The target is the bacterial hydrogenase maturation peptidase HycI.

Target sequence: MNVGNQILFTVGSVLRGDDAAGPMLTQLCEEDPIEGWSVIDGGQTPEDDLVLIRRAHPKRLVLVDAADMGLEPGSVRAITPEEVATQALITTHSLPITFLLGQLEECCDEILFVGIQPQDTSFFNPLTPEVMKAVRFVYDWVAAGADFAMFAGARESR

Starting minibinder: PKHRFKLEDYNIKMRYEEVNGKTKQTYTFYLKHPDGSTTVDYVLEVYEGDEVPVEKDGDYLTIEQ

All structures and binding effects described here are computed predictions, not measurements.

The predicted outcome of Y16L, Y27P and V54I is a loss of binding, so the starting design remains the baseline. No reliable complex emerges. The binder's Tyr16 originally lies against target Met24 and Met132, while its Tyr27 and Val54 meet target Phe124. Proline lacks the backbone NH a strand needs, making Y27P a plausible but unproven culprit.

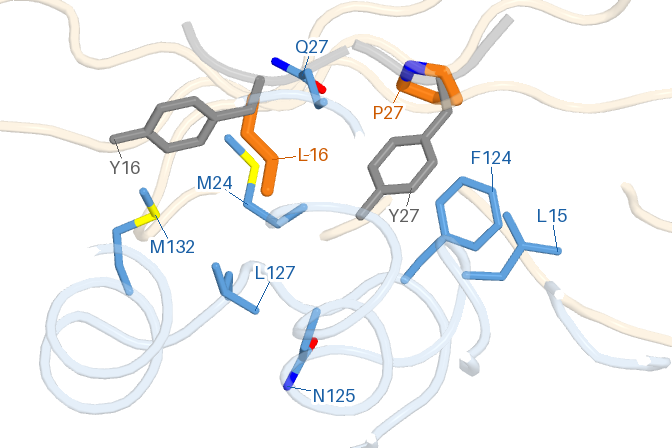
Y16L and Y27P near target Leu15, Met24, Phe124 and Met132, with old side chains gray, new ones orange and target residues blue. These views use one predicted model apiece and draw its polar contacts as dashes; a bond that most other predictions lack is treated as absent in the text.

The I12D and V46S substitutions compromise predicted affinity, again leaving no dependable model. In the baseline, the binder's Ile12 rests on target Leu15 and its Val46 on target Pro126. Polar replacements probably suit these greasy contacts poorly.

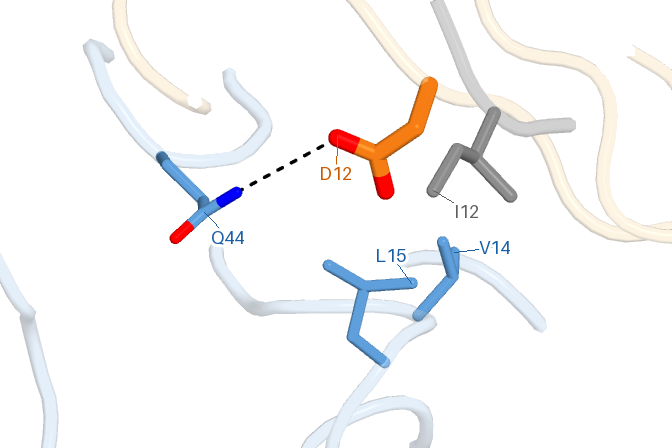
I12D beside target Val14, Leu15 and Gln44.

Provided I12Y and Q25R are present, the binder's hold is expected to tighten, and this design becomes the baseline. Tyr12 keeps the contact with target Leu15. Arg25 still leans on target Pro126, but hydrogen-bonds to the target backbone at Phe124, whereas Gln25 bonded at Leu127. The binder's Tyr16 takes over that Leu127 bond, so the loop is now held at two points, which may explain the gain.

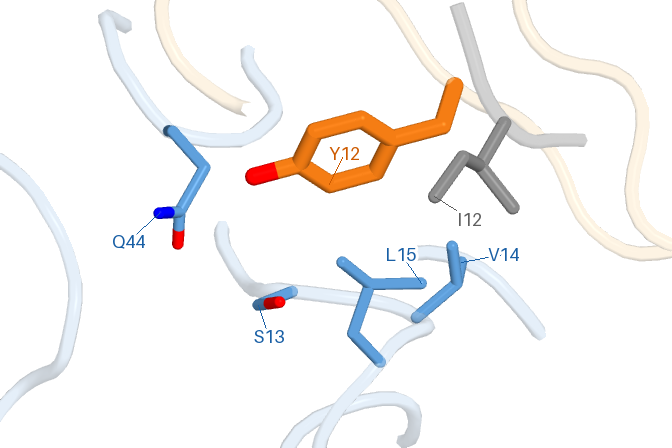
I12Y beside target Ser13, Val14, Leu15 and Gln44.

Computed affinity following R25Y and K56R turns out far lower. Tyr25 touches target Pro126 but lacks arginine's bond to the Phe124 backbone, and the binder's Tyr16 lets go of target Leu127. Arg56, like the lysine, sits on target Phe123 near the like-charged target Arg16, so position 25 is the likelier cause.

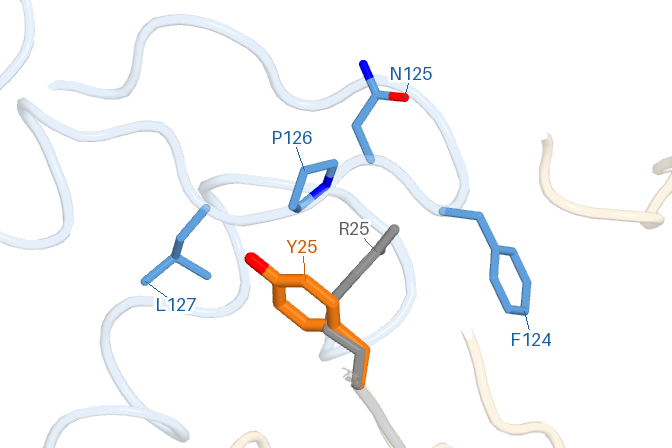
R25Y against the target loop from Phe124 to Leu127.

For Y12V with K56W, the prediction is essentially unchanged affinity, and the baseline stays. Val12 reaches target Val14 as well as Leu15, while Trp56 keeps the Phe123 contact without placing a positive charge near target Arg16. Neither binder position seems particular about size.

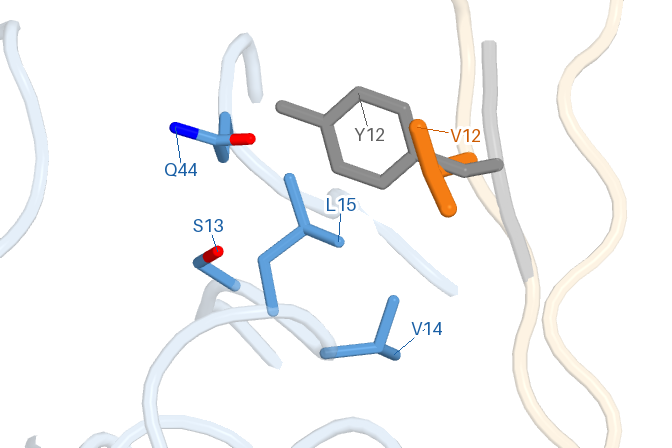
Y12V beside target Ser13, Val14, Leu15 and Gln44.

The modelled outcome of M14A and Y27M is a loss of binding. Ala14 still touches target Val14, but Met27 trades tyrosine's contact with target Leu15 for Val14, while keeping Phe124. The binder shifts, its Tyr16 losing the Leu127 bond and its Leu61 leaving target Phe124. The original methionine and ring probably help seat the sheet.

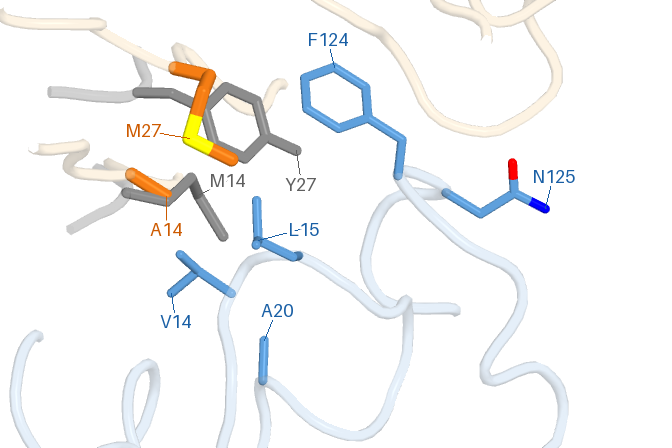
Y27M and M14A among target Val14, Leu15, Ala20 and Phe124.

The Y16Q and V54L substitutions weaken predicted affinity. Gln16 retains the main-chain bond to target Gln27 but gives up tyrosine's contacts with Met24, Leu127 and Met132. Leu54 meets target Phe123 and Phe124 just as valine did. The missing ring is the visible change, though the extra bulk at 54 could also matter.

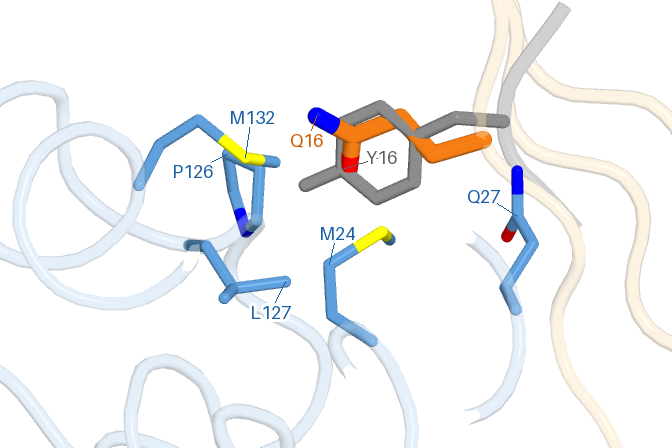
Y16Q facing target Met24, Gln27, Leu127 and Met132.

With Y12I, K22E and K56Y present, the binder's grip is predicted to stay about the same, and the baseline is kept. Ile12 covers target Val14 and Leu15, Tyr56 takes lysine's place on target Phe123, and binder position 22 has no lasting contact either way. Since restoring Ile12 appears to cost little, Arg25 probably supplied much of the earlier gain.

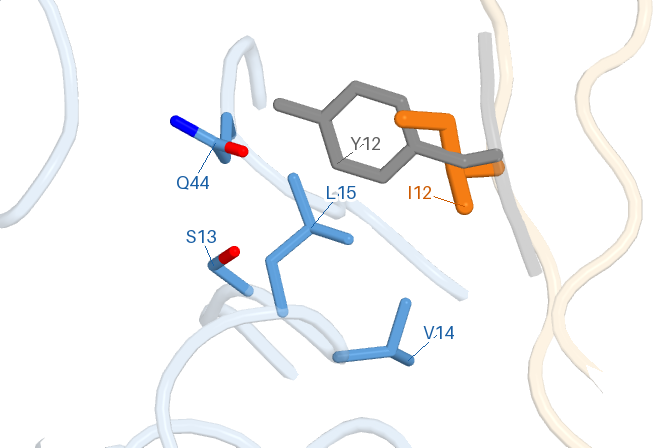
Y12I beside target Ser13, Val14, Leu15 and Gln44.

Predicted affinity following M14L, R25E and F29I is far lower, with no trustworthy pose. In the baseline, the binder's Met14 touches target Val14 and its Phe29 touches Leu15 and Phe124. Glutamate at 25 cannot donate arginine's hydrogen bond to the target backbone, a likely liability, although the three effects cannot be separated.

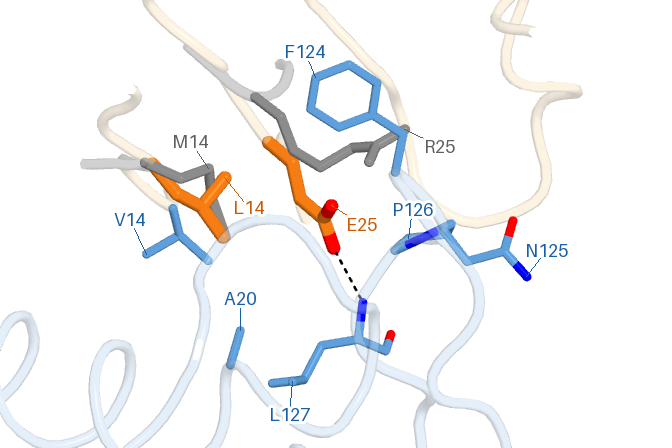
R25E and M14L near target Val14, Ala20 and the Phe124 to Leu127 loop.

For Y12I with Y16E, affinity is computed to be about unchanged, and the baseline stands. Ile12 again spans target Val14 and Leu15. Glu16 keeps only the main-chain bond to target Gln27, shedding the same ring contacts as Gln16. The contacts do not explain why this is tolerated, but the ring is apparently dispensable here, which casts more suspicion on V54L.

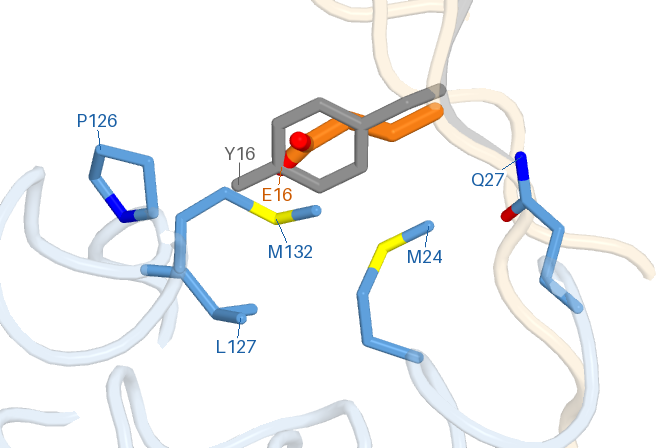
Y16E facing target Met24, Gln27, Leu127 and Met132.

The predicted outcome of R15F, T23Q and Y27F is a gain in binding, giving a new baseline. Phe15 stays on target Gln27 without arginine's salt bridge to Glu31, and Phe27 keeps tyrosine's contacts with target Leu15 and Phe124. Where Thr23 had no steady partner, Gln23 lies on target Pro126 and takes over the Leu127 backbone bond from the binder's Tyr16. Arg25 adds a bond to the target backbone at Asn125. This fuller grip on the loop may be the benefit, though no substitution is isolated.

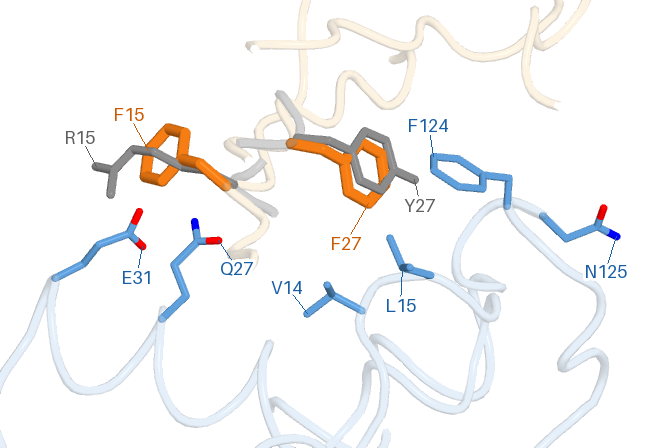
Y27F and R15F near target Leu15, Gln27, Glu31 and Phe124.

The L7I and E51K substitutions boost predicted affinity and are both carried into the baseline. Both lie in binder loops. Leu7 rested on target Leu15, whereas Ile7 only grazes Phe123, and position 51 has no regular partner before or after. The binder's Met14 gains target Ala20, but other contacts vanish, so the improvement has no clear structural explanation.

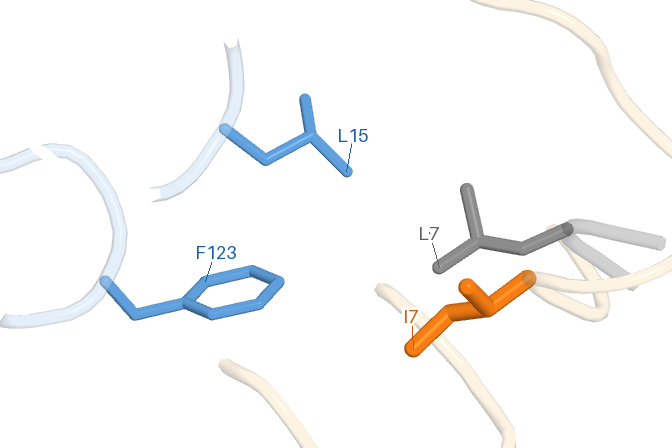
L7I near target Leu15 and Phe123.

Once F15R and V54I are present, the modelled hold loosens. Arg15 regains the salt bridge to target Glu31 but loses phenylalanine's contact with Gln27, while Ile54 stays on target Phe124. The binder's Met14 leaves target Ala20 and Leu127, and its Gln23 loses the backbone bond. The salt bridge apparently cannot make up for that, whichever substitution is responsible.

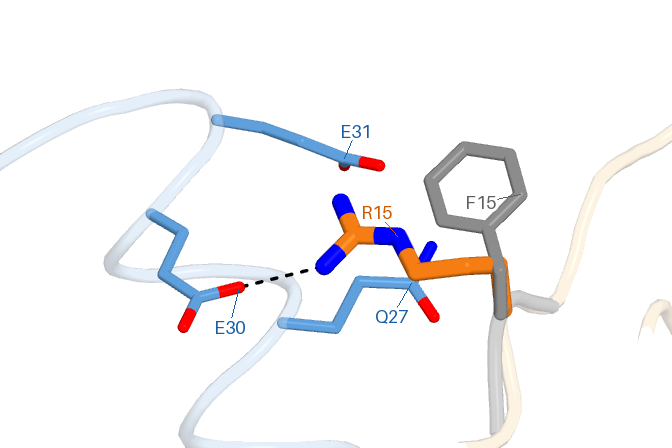
F15R beside target Gln27, Glu30 and Glu31.

Computed affinity following K6R and K56E is about unchanged, so the baseline stays. Binder position 6 makes no steady contact, and Glu56 lies on target Phe123 as lysine did. Even charge reversal is tolerated at 56, suggesting that this contact needs only a side chain's nonpolar stem.

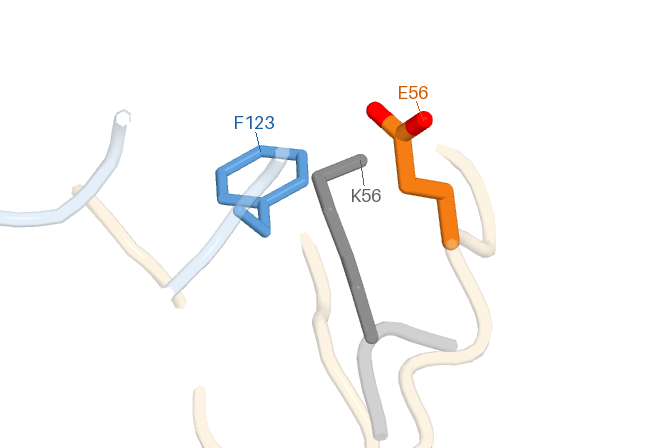
K56E beside target Phe123.

For K13E with R25G, the prediction is a large loss of affinity. Lys13 only brushed target Val14 and Asp41, and Glu13 has no steady partner. Gly25 forfeits both bonds to the target backbone at Phe124 and Asn125, the binder moves, and its Gln23 bond goes too. Removing arginine probably unfastens the loop, although a new negative charge near target Asp41 may contribute.

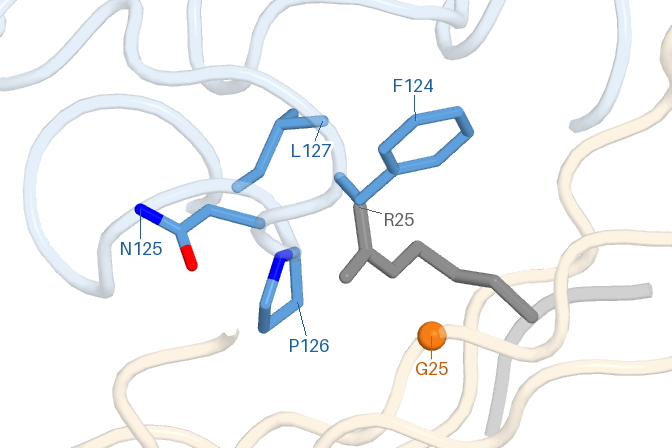
R25G against the target loop from Phe124 to Leu127.

The computed outcome of M14Q and L61R is a severe loss of binding. Gln14 keeps target Val14 but not methionine's contacts with Ala20 and Leu127. Arg61 abandons target Phe123 and Phe124, both of which leucine covered. Each substitution puts a polar group at a hydrophobic site, so either could be costly.

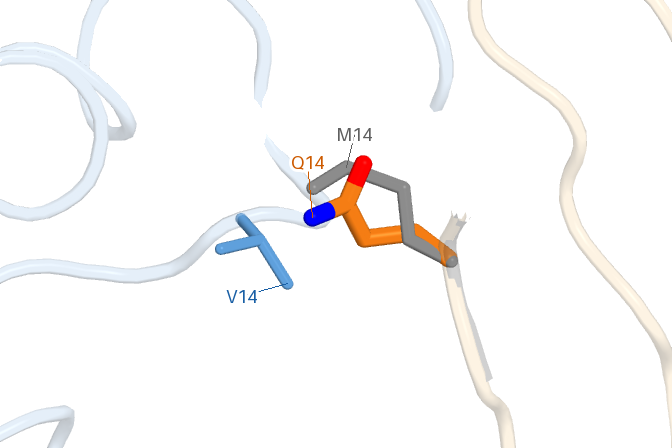
M14Q beside target Val14, with the old binder laid onto the new pose.

The K13M, L44M and L61H substitutions sharply reduce predicted affinity and leave no convincing complex. The binder's Lys13 was peripheral, but its Leu44 and Leu61 both pressed on target Phe124. Flexible methionine and polar histidine may cradle that ring less well.

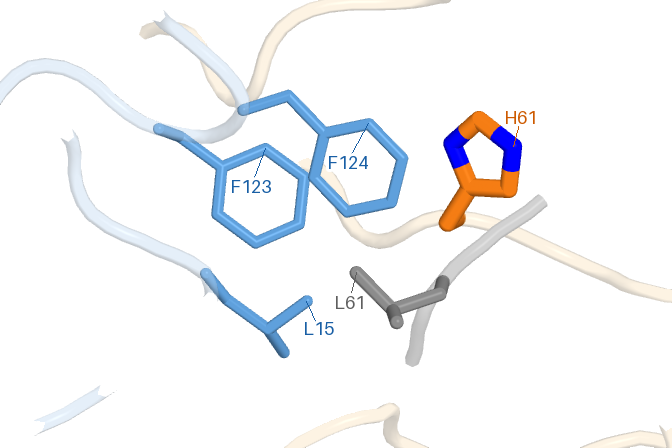
L61H near target Leu15, Phe123 and Phe124.

Provided Y16F and Q23L are present, the binder's hold is expected to loosen greatly. Phe16 keeps target Met24 and Met132 but loses Leu127 and the main-chain bond to Gln27. Leu23 scarcely reaches target Pro126, and its side chain cannot make glutamine's bond to Leu127. With the binder's Met14 also withdrawing, target Leu127 seems largely released.

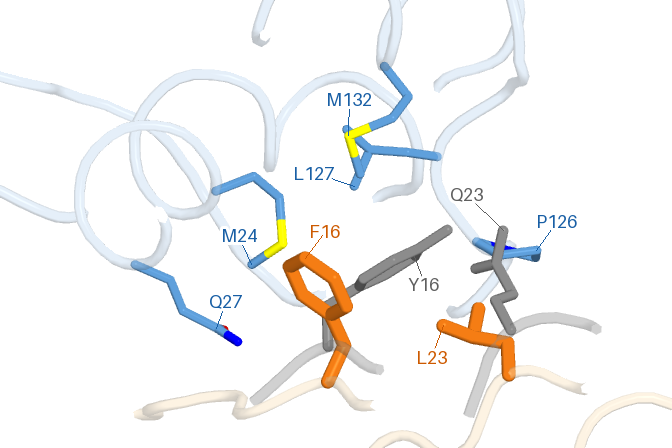
Y16F and Q23L near target Met24, Pro126, Leu127 and Met132.

Predicted affinity following K13S, Y16F and Q23R turns out far lower. Ser13 merely skims target Val14. Arg23 preserves the bond to the target's Leu127 backbone but not the Pro126 contact, and Phe16 keeps its Gln27 bond yet again loses Leu127, as does the binder's Met14. Those hydrogen bonds alone seem insufficient. Both Phe16 designs also replace Gln23, so the tyrosine hydroxyl's role remains unresolved.

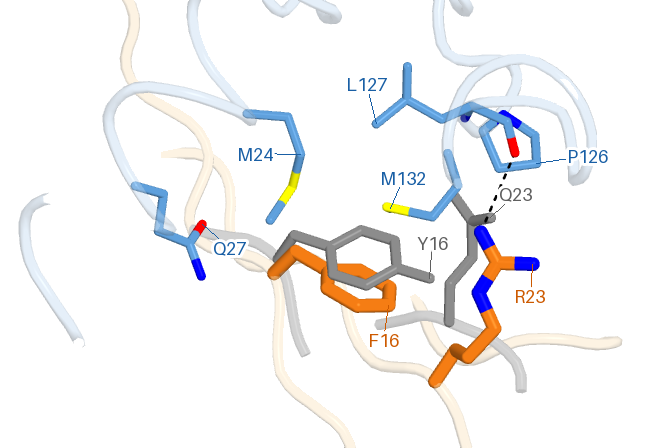
Y16F and Q23R near target Met24, Pro126, Leu127 and Met132.

The best design overall carries L7I, I12Y, R15F, T23Q, Q25R, Y27F and E51K. It is predicted to bind far better than the start, with a confidently modelled interface.

Its sequence: PKHRFKIEDYNYKMFYEEVNGKQKRTFTFYLKHPDGSTTVDYVLEVYEGDKVPVEKDGDYLTIEQ

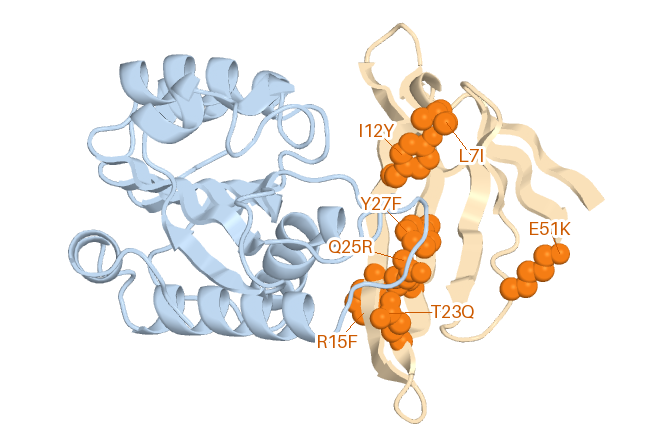
The final complex, with the target pale blue, the binder pale orange and side chains that differ from the start as orange spheres.

The predictions favor a sheet that grips the target's Phe123 to Leu127 loop in two ways. Binder Arg25 and Gln23 hydrogen-bond to its backbone, while binder Phe27, Leu44, Val52, Val54 and Leu61 surround target Phe124. Alongside, binder Met14 fits target Val14, Ala20 and Leu127, Phe15 rests on target Gln27, and Tyr16 covers target Met24 and Met132, though an earlier baseline tolerated glutamate there. Binder position 12 accepts tyrosine, isoleucine or valine against target Leu15, and position 56 accepts aromatic or charged side chains.

Because the substitutions came in groups, the cautions are inferences. The models argue against replacing the binder's Arg25 or Gln23, putting polar residues at 12, 14 or 61, enlarging Val54, placing proline in a contact strand, or giving up hydrophobic packing for a peripheral salt bridge.